Reading a nanobody interface on a putative acetyltransferase

A binder for this site has to satisfy two kinds of surface at once. Part of the site is greasy, built from leucine, proline and tryptophan side chains that reward being covered by nonpolar groups. Beside it lies a cluster of acidic residues, with a lysine further along, and these call for hydrogen bonds or opposite charge. A side chain that suits one patch may be a poor neighbor for the other.

The target was a putative acetyltransferase from Alphaproteobacteria, and the binder was a nanobody, a single antibody domain. Every structure and every outcome below was computed from predicted interfaces, and none has been measured. Residues are numbered sequentially along each chain, not by an antibody scheme.

Target sequence: MLLPLLRQTTPSDWPGLDTLYGDAFPDEELRPLVKDLLEFDRGILSILAEQEGAICGHVIFTMCPVGDEKAAVAALLGPLAVSPSQQCTGIGTALVREGFEQGKAASASIALVLGDPAYYGRFGFTAERRIDPPFPLPEEWTGAWQSVRLSGDGNAPIGPLQVPAPWDKKTYWQP
Starting nanobody sequence: QVQLQESGGGLVQAGGSLRLSCAASGNTSNIYGYGWYRQAPGKEREFVAAILLFSFKFYADSVKGRFTISRDNAKNTVYLQMNSLKPEDTAVYYCASNGLDYWGQGTQVTVSS

Folding the sequences together gives this model.
Amino acid sequence: MLLPLLRQTTPSDWPGLDTLYGDAFPDEELRPLVKDLLEFDRGILSILAEQEGAICGHVIFTMCPVGDEKAAVAALLGPLAVSPSQQCTGIGTALVREGFEQGKAASASIALVLGDPAYYGRFGFTAERRIDPPFPLPEEWTGAWQSVRLSGDGNAPIGPLQVPAPWDKKTYWQP
Amino acid sequence: QVQLQESGGGLVQAGGSLRLSCAASGNTSNIYGYGWYRQAPGKEREFVAAILLFSFKFYADSVKGRFTISRDNAKNTVYLQMNSLKPEDTAVYYCASNGLDYWGQGTQVTVSS
Repeated sequence: MLLPLLRQTTPSDWPGLDTLYGDAFPDEELRPLVKDLLEFDRGILSILAEQEGAICGHVIFTMCPVGDEKAAVAALLGPLAVSPSQQCTGIGTALVREGFEQGKAASASIALVLGDPAYYGRFGFTAERRIDPPFPLPEEWTGAWQSVRLSGDGNAPIGPLQVPAPWDKKTYWQP
Repeated sequence: QVQLQESGGGLVQAGGSLRLSCAASGNTSNIYGYGWYRQAPGKEREFVAAILLFSFKFYADSVKGRFTISRDNAKNTVYLQMNSLKPEDTAVYYCASNGLDYWGQGTQVTVSS
């Protein structure tokens, strides 16, 4: 099997993305969030994986300022979708690694995720204690808010994460 | 705007199983996070399990491996499958959502020895 082609999404990719999210998340409706992020566009890195002309994966990184001065930028990972119907070994990894590179190129010094530490630890994510999520997490979940440095230069960012409107809903951050 | 209704509680012997349901109604299209909490008599309410955006699931250590949270988006319902029940699991179980803004009325689970 050949390596997937990674590229930025275009508006014409929506039908394939619609199918991908329906297949990847059958018990959850994520397509409104994805559409809102893509339409927001500013600071949105949207990368898809394609094999033999079929979309088999997608990831979004949202560039978010950190702290009051807004000098530091974080790359917030989410969503990450991989087709369950294809044996695309390593597609999720390729998407995350490409997103790290594009985020770094867009001046993000750190990547963030709210997710399963057992999965994201493979990318170097560890518990984040300096950057506050947009809504308080239950204490039991503090290990799921995670970060990894994309750049070794400069001071580690500290302060509240400033998310754009598509992300600014309690339901995405709390039970 | 959103109402949560728990069901499925009852009396069960230790080692048994129960399945709790949390049916959501009202303006539910923008609700993704759901949690189960429980409160035993004389104790503070404690976290049991949550299902978050992207179907990330999180469990309290005391129930990990025995309880499973899941959702059925078509039915606007979240489930808590409780296996290998212990007397210590006896409590009123509450469903919550939207950053704990919405709470159900609770369903009693009693595990006898």

In the starting model, the nanobody's Phe54 and Leu53 covered the target's Leu30, Leu33 and Trp167. Its Ser55 hydrogen-bonded to the target's Glu28, Arg71 and Asn73 lay against Asp27 and Glu28, and Asp101 formed a salt bridge with Lys170. Each trial altered the best design so far, called the parent.

Trial 1 made the swap F54M in the second binding loop. Phe54 packed against the target's Leu30, Leu33, Gly78, Pro79 and Trp167, and its backbone hydrogen-bonded to Glu28. Predicted outcome: a large loss of affinity, so Phe54 stayed. The model no longer placed the binder reliably, leaving no new contacts to read. Methionine is nonpolar too, so the missing aromatic ring may have been what mattered.

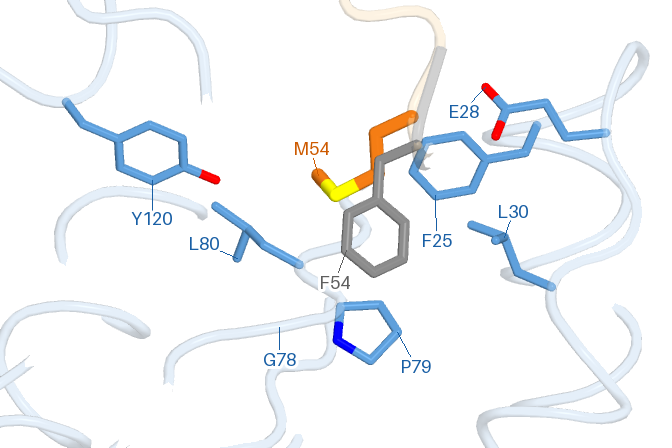
Close-up of F54M, old side chain gray, new one orange and target residues blue, including Leu30, Gly78 and Pro79. Here and below, any dashes link polar atoms that lie close in one sampled model; the text follows the consensus of the predictions, so the two can differ.

Trial 2 made the swap Y32H in the first binding loop. Tyr32 packed on the target's Glu28, Glu29, Leu30 and Tyr172, its side chain hydrogen-bonded to the backbone of Glu29, and its own backbone hydrogen-bonded to Thr171. With this swap the binder was predicted to bind the target better, and His32 joined the parent. His32 kept the backbone bond to Thr171 and packed on Thr171 and Tyr172, but the contacts with the two glutamates and Leu30 were gone. The contact list therefore does not explain the gain; histidine's ability to carry positive charge near acidic residues is one possible reason.

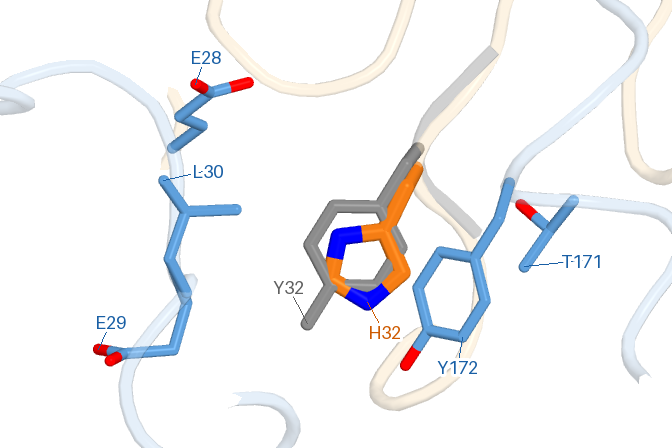
Close-up of Y32H with the target's Glu28, Glu29, Leu30, Thr171 and Tyr172.

Trial 3 made the swap G33Y, next door in the same loop. Gly33 has no side chain, and its contact was a backbone hydrogen bond to the target's Thr171. The variant was scored as strongly detrimental to predicted binding, and Gly33 stayed. No dependable placement of the binder came back. A likely reason is size: a large ring was being added where the parent had only backbone close to the target.

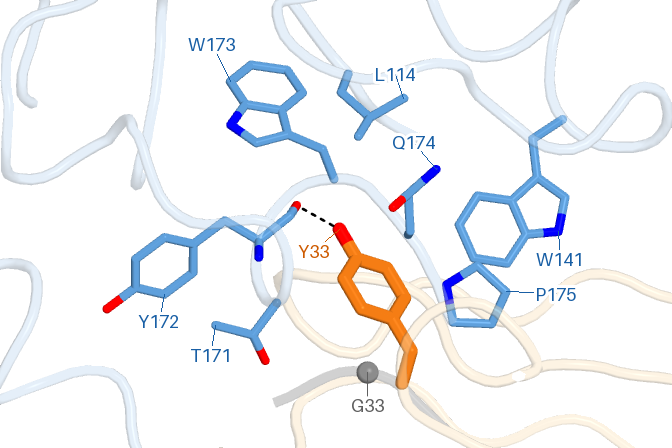
Close-up of G33Y with nearby target residues including Trp141, Thr171, Tyr172 and Pro175.

Trial 4 returned to position 54 with F54E. In the current parent, Phe54 packed on the target's Phe25, Leu30, Leu33, Gly78, Pro79 and Trp167, and kept its backbone bond to Glu28. Under F54E the predicted affinity moved sharply downward, and the parent was unchanged. Again the model gave no trustworthy pose. A negative charge probably suited neither the greasy surroundings nor the nearby Glu28.

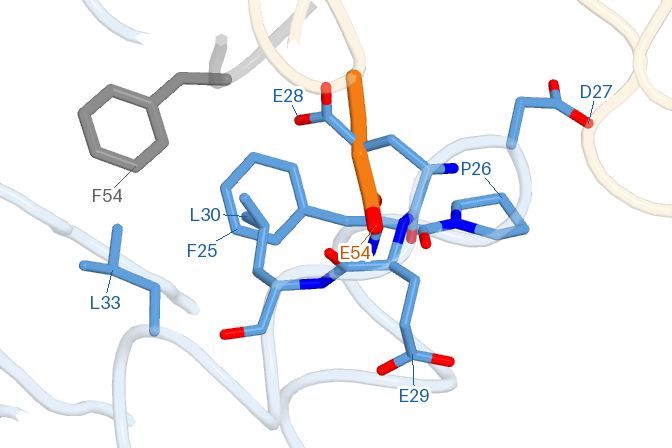
Close-up of F54E, the variant laid onto the earlier design's pose, with target residues including Glu28, Leu30 and Leu33.

Trial 5 made the swap S55A. Ser55 held the target's Glu28 twice, through a backbone hydrogen bond and through its side chain. The variant's predicted grip on the target was much looser than before, and Ser55 stayed. Ala55 kept the backbone bond but not the side-chain one, and the binder's Arg71 no longer packed on Glu28. The loss fits the removal of a hydroxyl that had been answering an acidic residue.

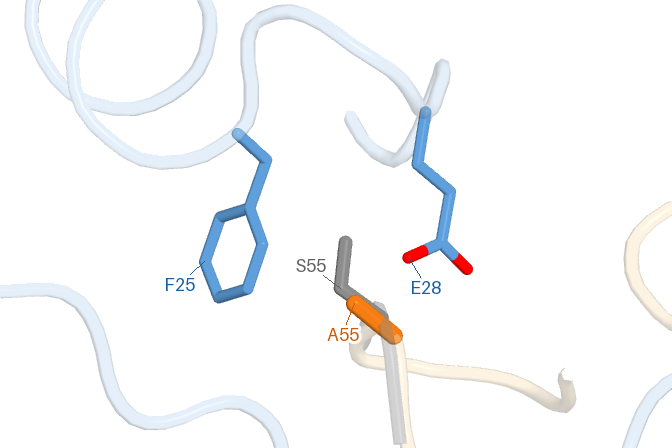
Close-up of S55A with the target's Phe25 and Glu28.

Trial 6 joined two swaps, L53F/S97P. Leu53 packed on the target's Leu30, Leu33, Trp167 and Tyr172, while Ser97, in the third binding loop, only grazed Pro175. Against the target, the double variant was predicted to perform far worse than the parent, so neither swap was kept. The binder could not be placed with confidence. Phenylalanine's bulk or proline's rigidity might be to blame, but the trial cannot separate them.

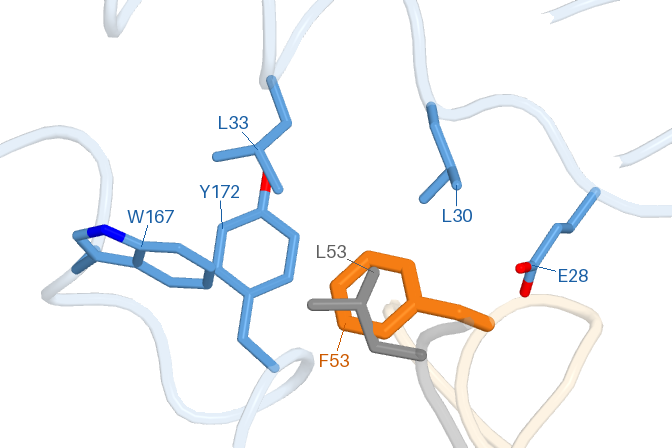
Close-up of L53F, the variant laid onto the earlier design's pose, with the target's Glu28, Leu30, Leu33, Trp167 and Tyr172.

Trial 7 joined G35D/S55Y. Gly35 made only marginal contact with the target's Pro175, and Ser55 still made its two hydrogen bonds to Glu28. Predicted outcome: a large loss of affinity, and both original residues stayed. No reliable pose remained. Tyrosine keeps a hydroxyl but is far larger than serine, so size may have counted against it; the new charge at position 35 could equally have done the harm.

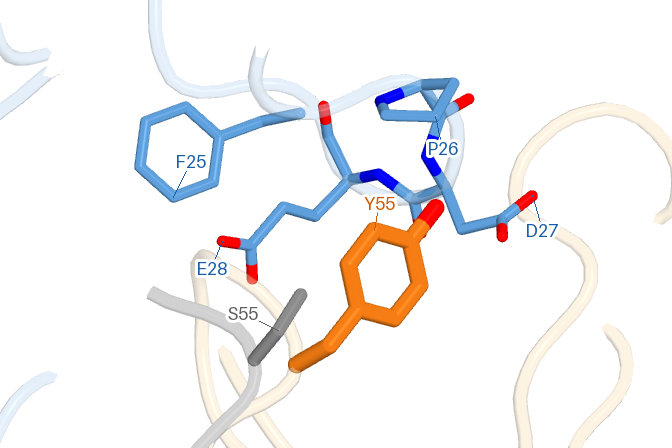
Close-up of S55Y, the variant laid onto the earlier design's pose, with the target's Phe25, Pro26, Asp27 and Glu28.

Trial 8 joined F54W/A96Y. Phe54 had the same greasy neighbors and backbone bond as in trial 4, and Ala96 lightly touched the target's Pro175. With both swaps made, the binder was predicted to bind the target much worse, and the parent was kept. The model offered no firm pose. Both new side chains were larger than the old ones, which may have strained the fit, though the share owed to each is unknown.

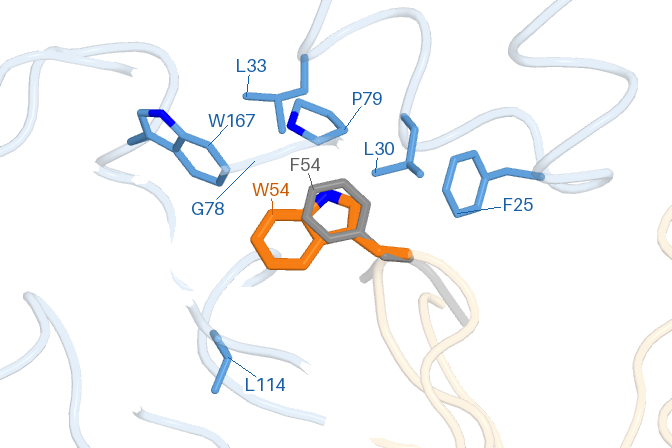
Close-up of F54W with target residues including Leu30, Leu33, Pro79 and Trp167.

Trial 9 tried F54Y, starting from those same contacts of Phe54. The variant was scored as beneficial to predicted binding, and Tyr54 joined the parent. Tyr54 kept the backbone bond to the target's Glu28 and packed on Leu30 and Pro79, a shorter list than before. Elsewhere, the binder's His32 now packed on and hydrogen-bonded to Glu28, and Asn30 hydrogen-bonded to Lys169, while Phe47 lost Glu140, Ala50 lost Trp141 and Leu53 lost Leu30. Tyrosine keeps the aromatic ring and adds a polar group, which may suit a pocket bordered by acid.

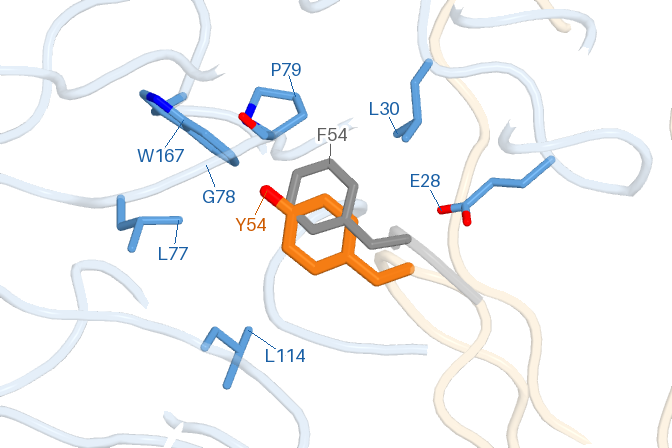
Close-up of F54Y with target residues including Glu28, Leu30, Pro79 and Trp167.

Trial 10 made the swap L52F. Leu52 packed on the target's Trp141 and Pro175. Under L52F the predicted affinity moved sharply downward, and Leu52 stayed. Phe52 in fact touched more of the target: Leu114, Trp141, Tyr172, Trp173 and Gln174. Yet His32 lost both its contacts with Glu28, and Asn30 exchanged its bond to Lys169 for a backbone bond to Thr171. The larger ring may have gained its own contacts at the expense of its neighbors'.

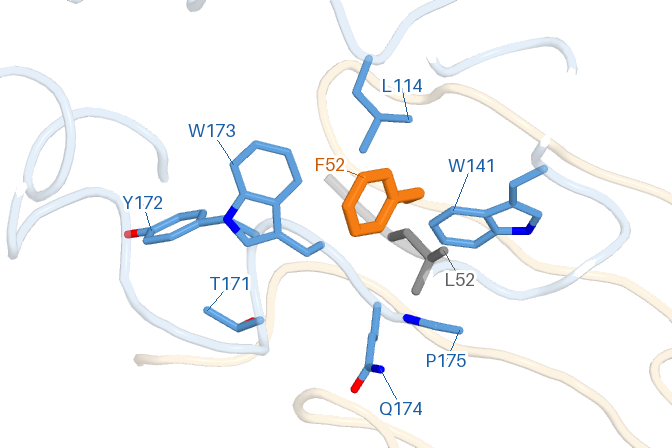
Close-up of L52F with target residues including Leu114, Trp141, Tyr172 and Pro175.

Trial 11 joined I31Y/N98A. Ile31 just reached the target's Thr171, and Asn98 lay at the fringe of Lys170, Thr171 and Pro175. The variant's predicted grip was much looser than before, and neither swap was kept. No pose could be trusted, and such slight starting contacts do not explain so large a drop.

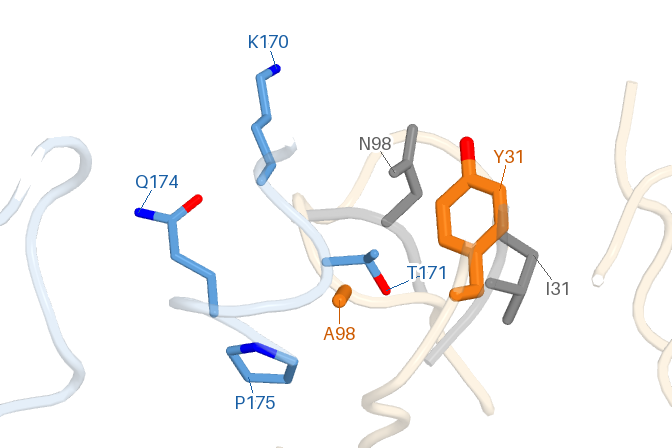
Close-up of I31Y/N98A, the variant laid onto the earlier design's pose, with the target's Lys170, Thr171, Gln174 and Pro175.

Trial 12 made the swap G99V in the third loop. Gly99 paired with the target's Pro175 through a backbone-to-backbone hydrogen bond. Against the target, the variant was predicted to perform far worse than the parent, and Gly99 stayed. The binder's placement became uncertain. Valine's added bulk probably interfered with this close backbone pairing.

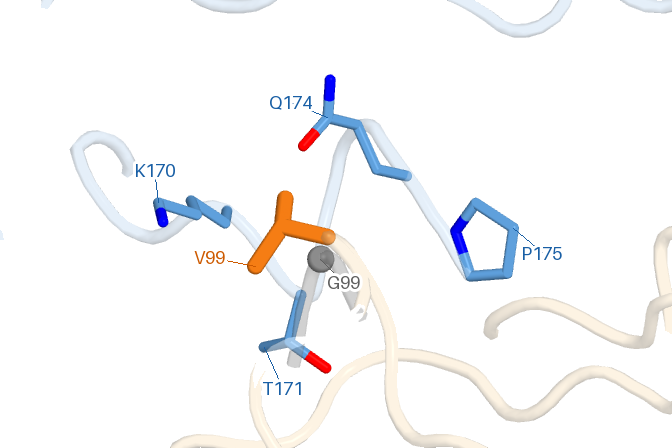
Close-up of G99V, the variant laid onto the earlier design's pose, with the target's Lys170, Thr171, Gln174 and Pro175.

Trial 13 joined Y34T/G35S, two positions that each only skimmed the target's Pro175. Predicted outcome: a large loss of affinity, and both original residues stayed. Thr34 and Ser35 skimmed Pro175 just as before. Tyr54 gained packing on Phe25 and Arg71 gained a salt bridge with Glu28, while Asn30 lost Lys169 and Phe56 lost Trp141. These mixed changes do not account for the size of the drop.

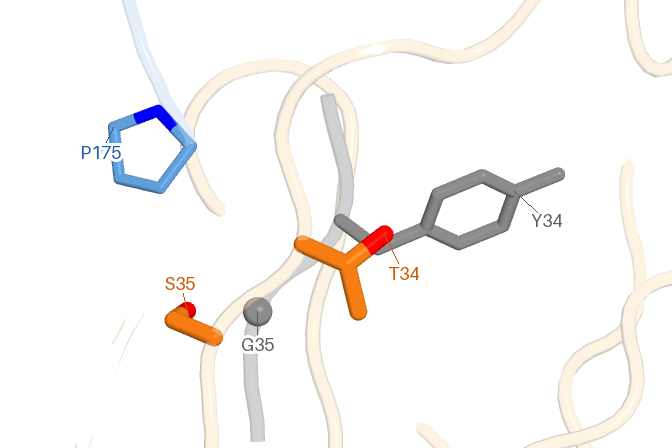
Close-up of Y34T/G35S with the target's Pro175.

Trial 14 joined F58L/N98G. Phe58 packed on the target's Glu140 and Trp141, and Asn98 sat at the edge of Lys170, Thr171 and Pro175. With both swaps made, the binder was predicted to bind the target better, and Leu58 and Gly98 joined the parent. Both new residues kept the contacts of the old ones. The gains were elsewhere: Phe47 packed on Glu140, Arg71 formed a salt bridge with Glu28, and Leu100 packed on Pro175, against the loss of Asn30's bond to Lys169 and Phe56's packing on Gly115. Which swap helped cannot be told.

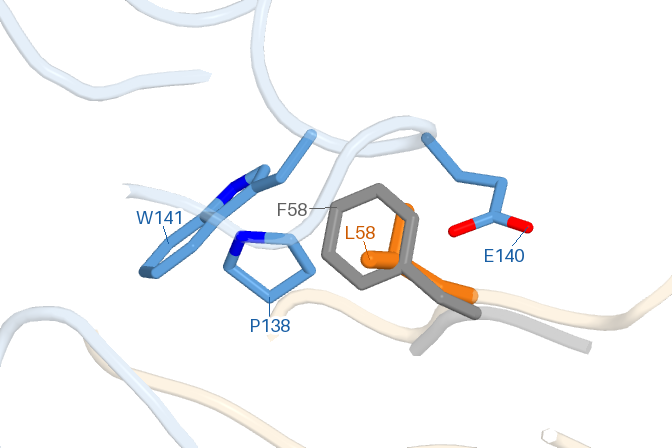
Close-up of F58L with the target's Pro138, Glu140 and Trp141.

Trial 15 joined Y34L/L100E. Tyr34 skimmed the target's Pro175, while Leu100 packed on it and shared a backbone-to-backbone hydrogen bond with it. The variant was scored as strongly detrimental to predicted binding, and the parent stood. Glu100 was left with only a glancing contact with Pro175, Ser55 lost its side-chain bond to Glu28, and Arg71 lost its packing on Asp27. Trading a greasy side chain for a charged one at a proline is a plausible cause, though Y34L may have contributed.

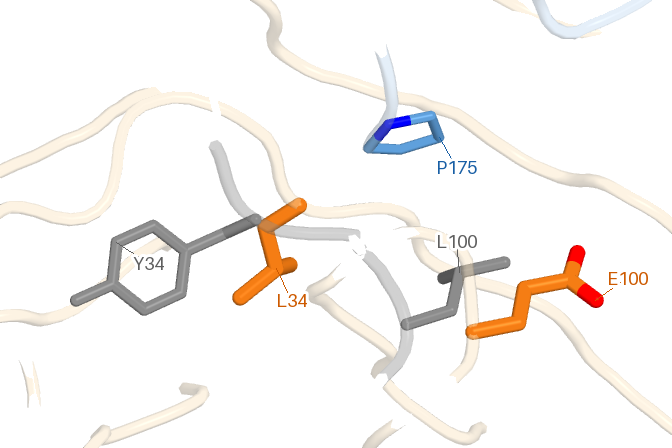
Close-up of Y34L/L100E with the target's Pro175.

The best design overall was therefore the parent left by trial 14, carrying Y32H, F54Y, F58L and N98G. It was predicted to bind far better than the starting nanobody, with a confidently modelled interface.

Final nanobody sequence: QVQLQESGGGLVQAGGSLRLSCAASGNTSNIHGYGWYRQAPGKEREFVAAILLYSFKLYADSVKGRFTISRDNAKNTVYLQMNSLKPEDTAVYYCASGGLDYWGQGTQVTVSS

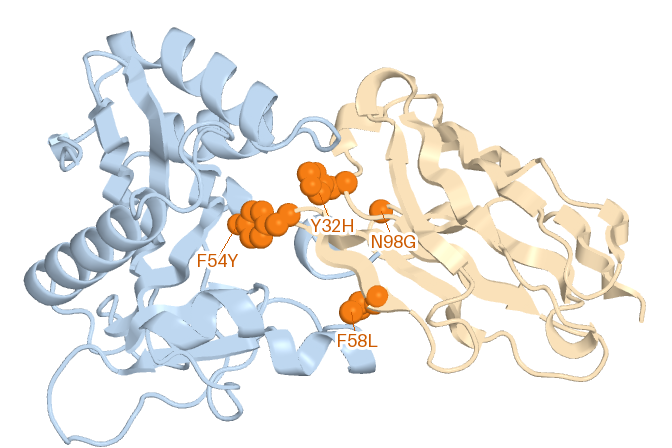
The whole final complex, target pale blue and binder pale orange, with the side chains that differ from the start shown as orange spheres.

What the predictions favor at this target begins with binder position 54, which wants an aromatic ring against Leu30 and Pro79. Tyrosine did better than phenylalanine, methionine and glutamate each failed alone, and tryptophan failed only alongside a second swap. Position 55 wants a small side chain with a hydroxyl for Glu28: alanine lost that bond, and tyrosine's failure is clouded by its partner. Histidine was favored over tyrosine at 32, beside the same acidic patch.

Positions 33 and 99 favor glycine, where the binder's backbone meets Thr171 and Pro175; the one larger residue tried at each was costly. Position 52 favors leucine over phenylalanine, even though phenylalanine touched more of the target. Leucine also looks sound at 53 and 100, against greasy neighbors, but the evidence there comes from paired swaps. Leu58 and Gly98 are supported only as a pair. Arg71 facing Glu28 and Asp101 facing Lys170 make sensible charge pairs that were never tested directly. The things to avoid are negative charge in the greasy pocket, bulk where backbones meet, and the assumption that more contacts mean a stronger predicted bond.